# Reading a nanobody's interface with a glutaredoxin-like domain

The target is a glutaredoxin-like domain from Psychrobacter, possibly one part of a larger protein.

Target sequence: MHNNSIEVLRARVIAASPNLNTTENSNQWWLLGTSGCHLCDIAEQILAQFQSVQPITYQNVDIADFDEALMMDFATSIPVILTPSQRLNYPFSVMDLQQLLTS

Starting nanobody sequence: QVQLVESGGGLVQPGGSLRLSCAASGRTFTFENAYWNAWFRQAPGQGLEAVATIIVSLDRAYYADSVKGRFTISRDNSKNTLYLQMNSLRAEDTAVYYCAAKDASSPSADYWGQGTLVTVSS

Modelled complex:
């Protein structure tokens, strides 16, 4: 795992997202997407399905306000789940979400 | 069914220009109705790099730092064609360039061209 690169990426997302909740007790799973993205709606449905069996929470992050360098990291991959240690690009399943928990 | 076909690659000297074209075919796909349109490249021994992307819902184009100011992505909806204008070419721009798009129809699909080689060499 390249935890340092994910930590840098998360710091960039925080800097670009002033409304993002970064407190210790906030959920640290982020769903990156934007309005008008039907695949982002599908990703939310998959997360809801996973939440029925695992006590996770997540925040939506709108990439529309990202600067260009950060946008290029995500634009062709949304919806993206970014955890403290991993990045998971769509398509993904509940099994892929379970694997995020184990690492 | 849906095919993306790139053209315009070739050998060019440093400082030169090329325009890549990507024509889309098929019954249901248009670049203007995709989630995104993009050009990617892969240099020898390197991973795939996104070069330029249009996010269709935002109607905005975005560029990698390495090409910003030199490359321009654009689209001609009447021809269902995506373009990459590459100016001030450098040796490090040598790569296979791929046109790609994510279809917004249901079910959604990613489409990729077969790639076109751009060689920048004196």
């Amino acid at each position: 795992m390249h935890n340092n690169s994910i930590e840098v990426l998360r710091a960039r997302v925080i800097a670009a997202s002033p409304n993002l909740n970064t407190t210790e007790n906030s959920n640290q799973w982020w769903l990156l997407g934007t309005s008008g993205c039907h695949l982002c709606d599908i990703a939310e449905q998959i997360l809801a399905q996973f939440q029925s069996v695992q006590p996770i929470t997540y925040q939506n992050v709108d990439i529309a306000d990202f600067d260009e360098a950060l946008m290029m990291d995500f634009a062709t991959s949304i919806p993206v789940i970014l955890t403290p240690s991993q990045r998971l690009n769509y398509p993904f399943s509940v099994m892929d979400l379970q694997q995020l928990l184990t690492s | 069914q849906v095919q993306l076909v790139e053209s315009g690659g070739g050998l060019v000297q440093p400082g030169g220009s090329l325009r890549l074209s990507c024509a889309a075919s098929g019954r249901t796909f248009t670049f203007e109705n995709a989630y995104w349109n993009a050009w990617f490249r892969q240099a020898p021994g390197q991973g795939l790099e996104a070069v330029a992307t249009i996010i269709v819902s935002l109607d905005r184009a975005y560029y990698a730092d390495s090409v910003k100011g030199r490359f321009t992505i654009s689209r001609d909806n009447s021809k269902n064609t995506l373009y990459l204008q590459m100016n001030s070419l450098r040796a490090e721009d040598t790569a296979v360039y791929y046109c790609a798009a994510k279809d917004a129809s249901s079910p959604s699909a990613d489409y990729w061209g077969q790639g076109t080689l751009v060689t920048v060499s004196s």

The target's site combines helical residues (H38, L39, I42, E68, M71, M72) with loops (T34 to C37, I63, A64, A75 to I78). Numbering runs sequentially along each chain and follows no antibody scheme.

Each mutant is compared with the parent, the best design so far, and substitutions always belong to the binder. All structures and changes in binding are predicted, not measured.

## CDR3 and the target's T76 loop

Problem: Would the S106Y mutant be preferred over the parent for engaging the target?

Solution: No, neither is predicted to bind better. S106 in CDR3 has no steady contact, and tyrosine only grazes target I42, apparently adding little. The parent stays.

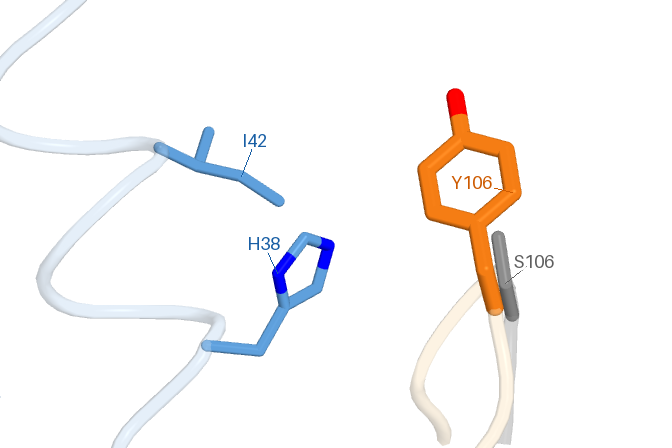
S106Y near target H38 and I42, with the old side chain gray, the new one orange and target residues blue. These views use one predicted model apiece and draw its polar contacts as dashes; only those that persist from model to model count as bonds in the text.

Problem: Is W36D affinity-enhancing, affinity-reducing or affinity-neutral?

Solution: Strongly affinity-reducing, by prediction. W36 in CDR1 rests against target T76 and hydrogen-bonds to its backbone. The aspartate mutant cannot be placed reliably, perhaps because a small, charged group cannot replace the broad indole ring.

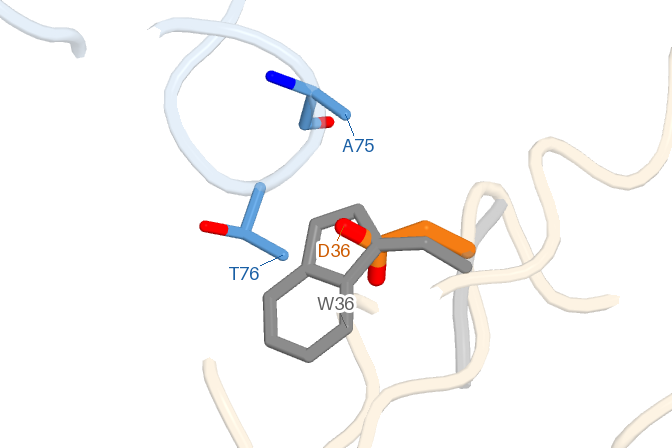
W36D beside target A75 and T76.

## The target's helices and neighbouring loops

Problem: Does combining Y35L, Y62T, K102Y and S108Y lose or gain affinity?

Solution: Neither gain nor loss is predicted, so none is kept. In CDR1, L35 retains target C37 and L39 but loses tyrosine's packing and backbone hydrogen bond with H38. In CDR2, T62 still meets target E68, M71 and M72. In CDR3, Y102 retains target L39, while Y108 newly reaches L39 and I42. Binder I55 and R60 also gain target M71, and binder S57 gains G36. Gains and losses may cancel.

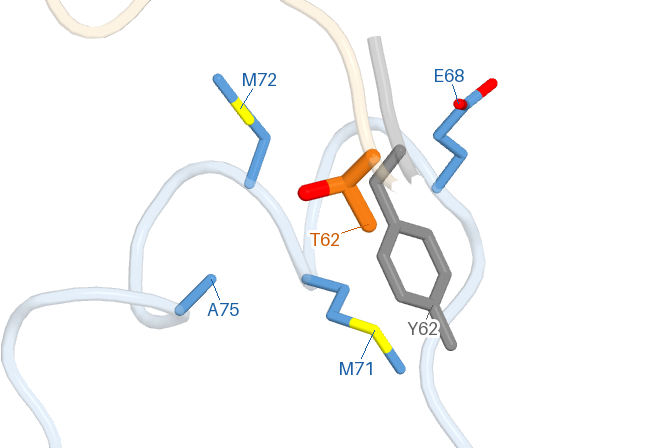
Y62T among target E68, M71, M72 and A75.

Problem: What does Y62R do to binding?

Solution: It severely impairs predicted binding. The parent's tyrosine lies against target E68, M71 and M72, whereas arginine yields no dependable arrangement. Despite the nearby glutamate, the methionines probably make this patch a poor home for a charge.

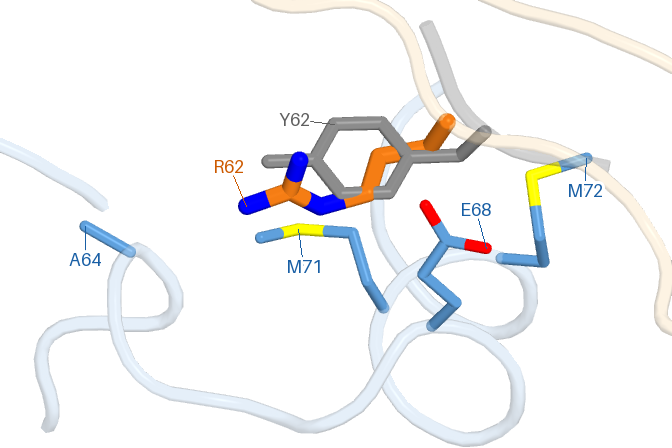
Y62R with target A64, E68, M71 and M72.

Problem: Would the nanobody bind better or worse after S108L?

Solution: Neither, it is expected to be similar. Serine has no stable partner, while leucine reaches target Y90, and binder Y63 adds packing against target E68. Extra contacts need not bring an advantage, and the parent stands.

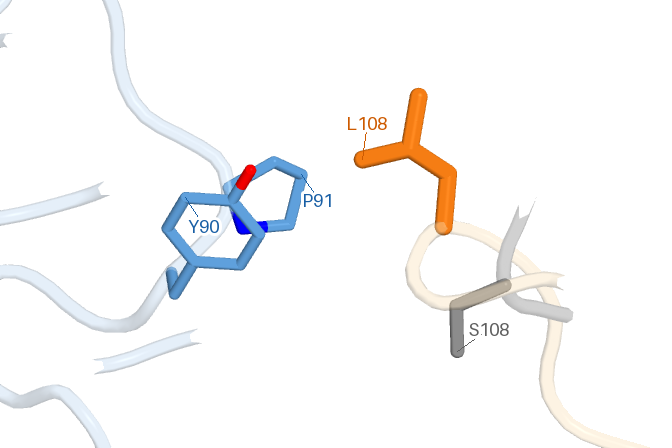
S108L near target Y90 and P91, with the old binder overlaid on the new pose.

Problem: Does L58Y tend to improve or spoil binding?

Solution: It seems to do neither in the predictions. Tyrosine keeps this CDR2 position's contact with target A64 and adds packing and a hydrogen bond to T34. That bond may merely repay the cost of taking polar groups out of water. Leucine stays.

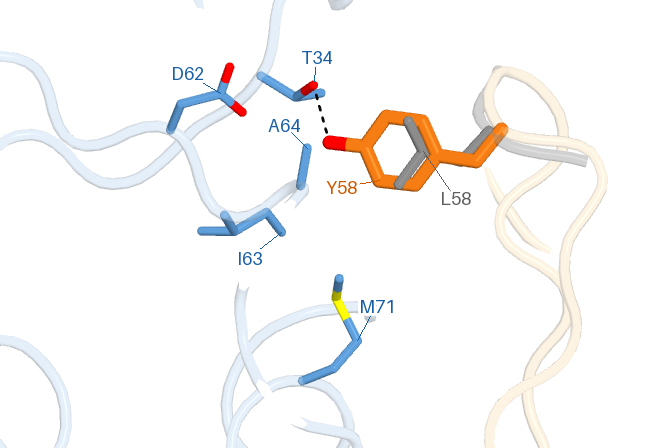
L58Y with target T34, I63 and A64.

Problem: Would the Y62K mutant be preferred over the parent?

Solution: No, the parent is predicted to bind far better. Replacing the ring that covers target E68, M71 and M72 leaves no trustworthy model of the complex. Like arginine, lysine probably brings unwelcome charge to a largely nonpolar surface.

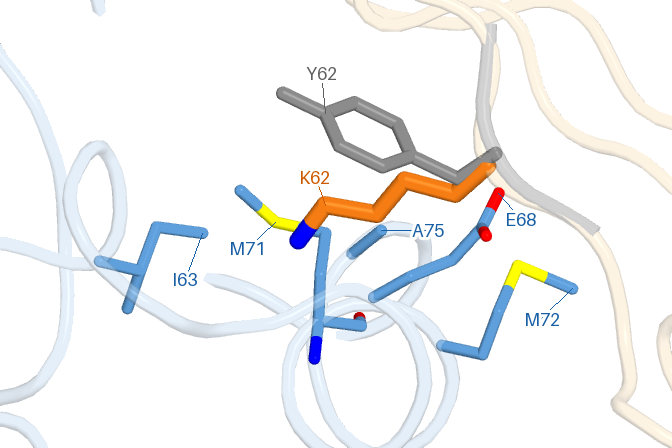
Y62K overlaid on the parent's pose, near target E68, M71 and M72.

Problem: How would you categorise W36S: enhancing, reducing or neutral?

Solution: It greatly reduces computed affinity. Tryptophan's packing and backbone hydrogen bond at target T76 give way to an uncertain binding geometry. Since uncharged serine fails as aspartate does, losing the indole is the likely common cause.

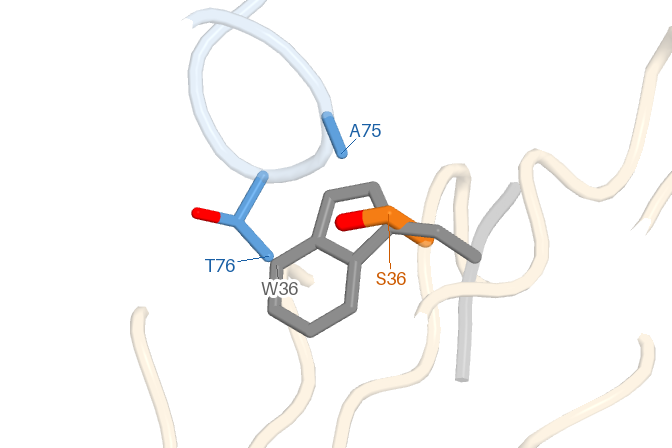
W36S beside target A75 and T76.

Problem: Does the Y35I mutant lose or gain affinity?

Solution: It gains predicted affinity and becomes the parent. Isoleucine keeps target C37 and L39 while giving up tyrosine's contact and backbone hydrogen bond with H38. Binder S57 also settles against target G36. A compact hydrophobic side chain may fit well enough here to outweigh the lost bond.

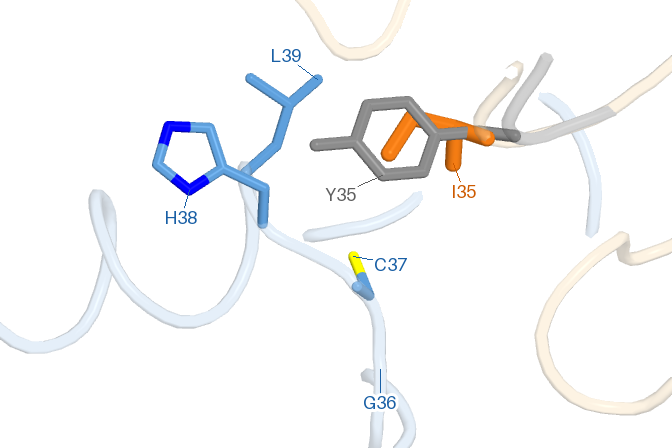
Y35I with target G36, C37, H38 and L39.

## The CDR loops and the interface rim

Problem: What effect does D110E have on binding?

Solution: It leaves modelled binding essentially unchanged and is not kept. Neither acid at this CDR3 position touches the target consistently, so the extra length presumably has nothing to act on.

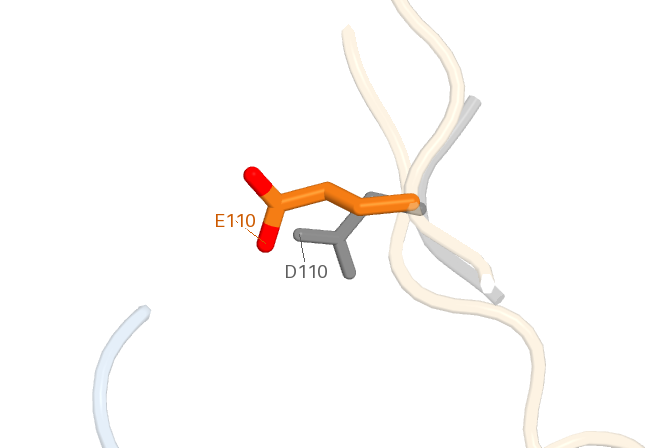
D110E, with no target residue close enough to draw.

Problem: Would binding be better or worse after I35P?

Solution: Much worse, the prediction suggests. Isoleucine touches target C37 and L39, but proline retains only L39. Proline also restricts the backbone and lacks an amide hydrogen, which may distort CDR1.

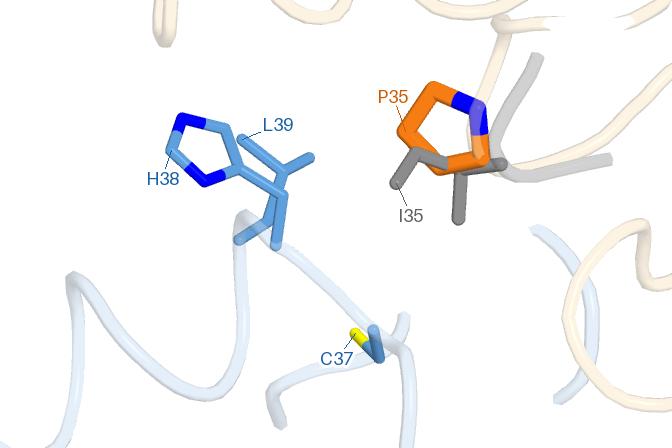
I35P beside target C37, H38 and L39.

Problem: With I35 now in the parent, does Y62K tend to improve or spoil binding?

Solution: It is again predicted to spoil it badly. Tyrosine still sits on target E68, M71 and M72, and the lysine mutant finds no convincing placement. The CDR1 substitution does not rescue it.

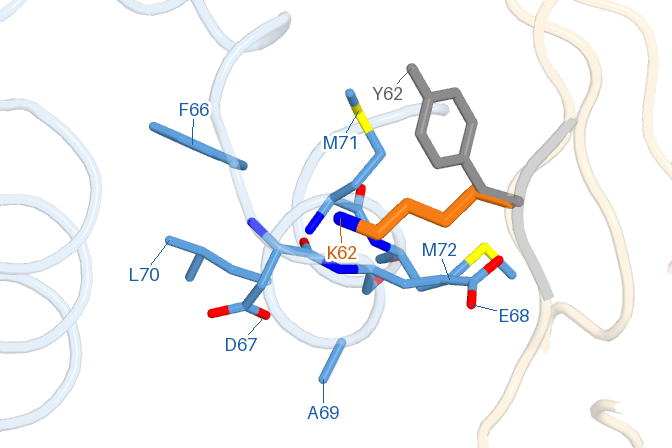
Y62K overlaid on the parent's pose, with target residues F66 to M72.

Problem: Would a mutant carrying I35V, A104D, S108Y and D110E be preferred over the parent?

Solution: Yes, it is predicted to bind better, and all four substitutions carry forward. Binder V35 keeps target L39 and trades C37 for I78. In CDR3, A104 only brushes target H38, whereas D104 lies against C37 and H38 and hydrogen-bonds to the backbone of H38 and L39. Binder position 108 shifts from target L39, which serine touches in this parent, to P91. Position 110 remains unengaged.

Aspartate suits exposed backbone amides at the start of a helix, making D104 a plausible contributor, but no mutant isolates it.

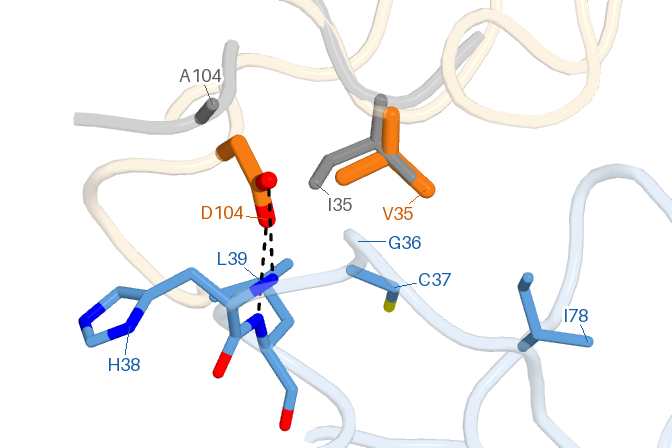
I35V and A104D with target C37, H38, L39 and I78.

Problem: Taken together, are N33D, K102R, Y108D and E110L affinity-enhancing, affinity-reducing or affinity-neutral?

Solution: Affinity-neutral, as computed, so the parent stays. Binder R102 touches target L39 as lysine does, D108 loses tyrosine's contact with target P91, and positions 33 (CDR1) and 110 have no steady partner before or after. The P91 contact looks dispensable, though the other substitutions could mask its loss.

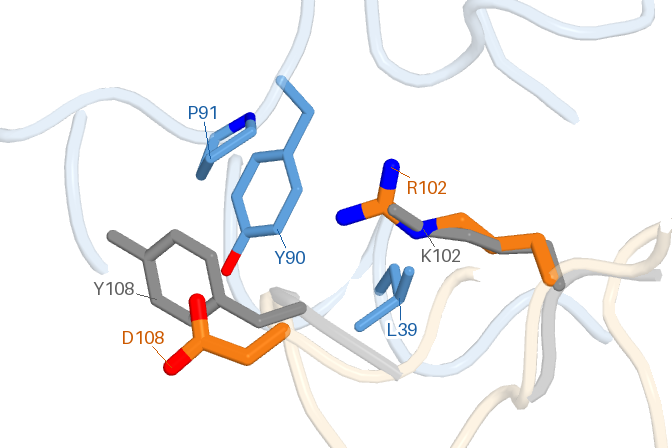
K102R and Y108D with target L39, Y90 and P91.

## Around the target's A75 and L39

Problem: Would the nanobody bind better or worse after T53P?

Solution: Neither, its predicted binding is similar. Proline keeps this CDR2 position against target A75 and adds M72. However, binder Y62 loses its packing with target M72, as does binder K68 with target E68. The exchange appears even, and threonine stays.

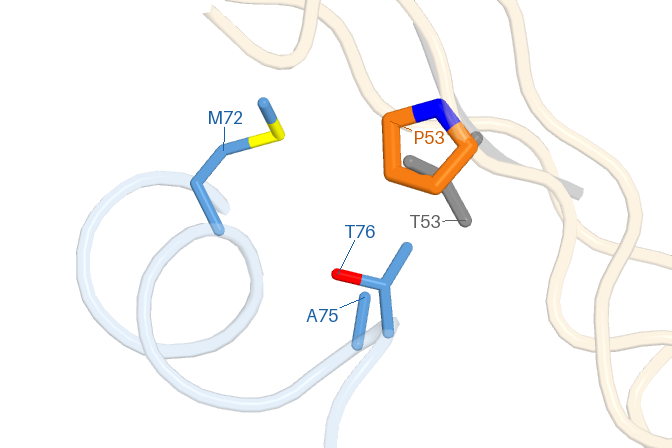
T53P near target M72, A75 and T76.

Problem: Does the K102M mutant lose or gain affinity?

Solution: It gains computed affinity and becomes the parent. Both side chains lean on target L39, so the contacts alone do not explain the gain. Methionine plausibly offers similar reach without holding a charge beside leucine.

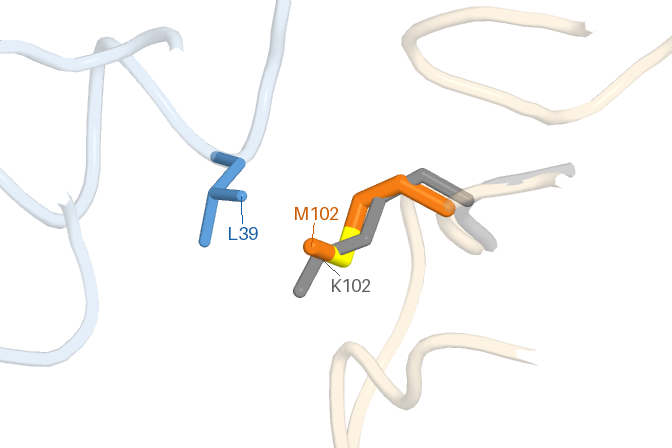
K102M beside target L39.

Problem: What does I55L do to binding?

Solution: It impairs predicted binding and is dropped. In CDR2, isoleucine contacts target A75, while leucine meets I63 and M71 instead. Binder T53 loses target A75 too. These side chains are the same size, so their different branching probably matters.

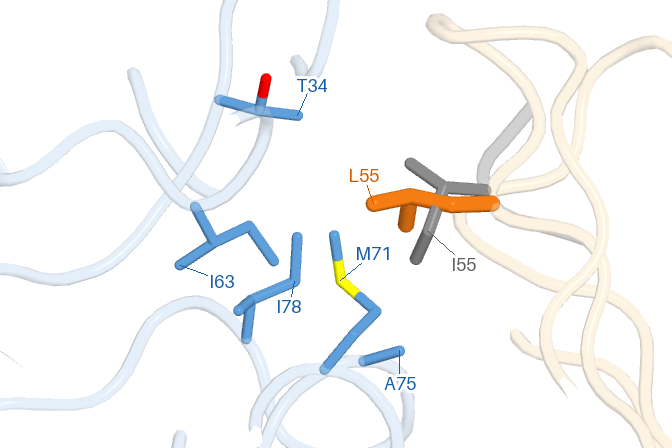
I55L among target I63, M71 and A75.

## The whole interface

The best design carries Y35V, K102M, A104D, S108Y and D110E relative to the start. It is predicted to bind far better, with a confidently modelled interface.

Final sequence: QVQLVESGGGLVQPGGSLRLSCAASGRTFTFENAVWNAWFRQAPGQGLEAVATIIVSLDRAYYADSVKGRFTISRDNSKNTLYLQMNSLRAEDTAVYYCAAMDDSSPYAEYWGQGTLVTVSS

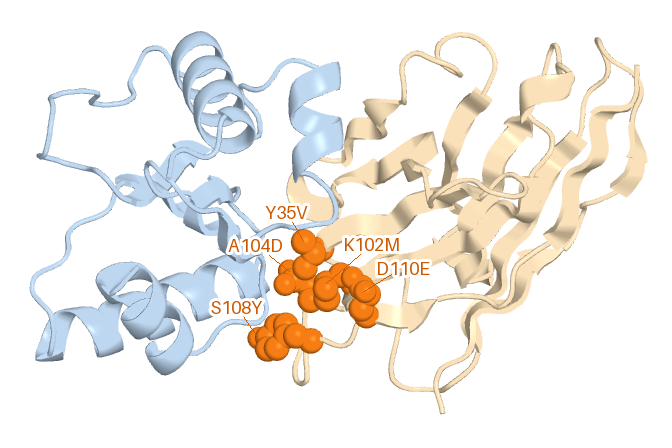
The final complex, with the target pale blue, the binder pale orange and side chains that differ from the start as orange spheres.

Around target C37, H38 and L39, the predictions favor a compact, branched hydrophobic residue at binder position 35 and methionine at 102. They also favor a combination that includes D104, which hydrogen-bonds to this stretch of backbone and, in the final design, to the H38 side chain.

Elsewhere they favor keeping binder W36 against target T76, I55 against target A75, and an uncharged residue at 62 over target E68, M71 and M72. Tyrosine serves there, while threonine is tolerated in one combined mutant. Framework residues support these contacts: F40 meets target T76, Y63 hydrogen-bonds through its backbone to target E68, and K68 forms a salt bridge with that glutamate.

The predictions disfavor proline at 35, small polar residues at 36, leucine at 55 and positive charge at 62. Simply enlarging the side chain at 58, 106, 108 or 110 brings no clear predicted benefit.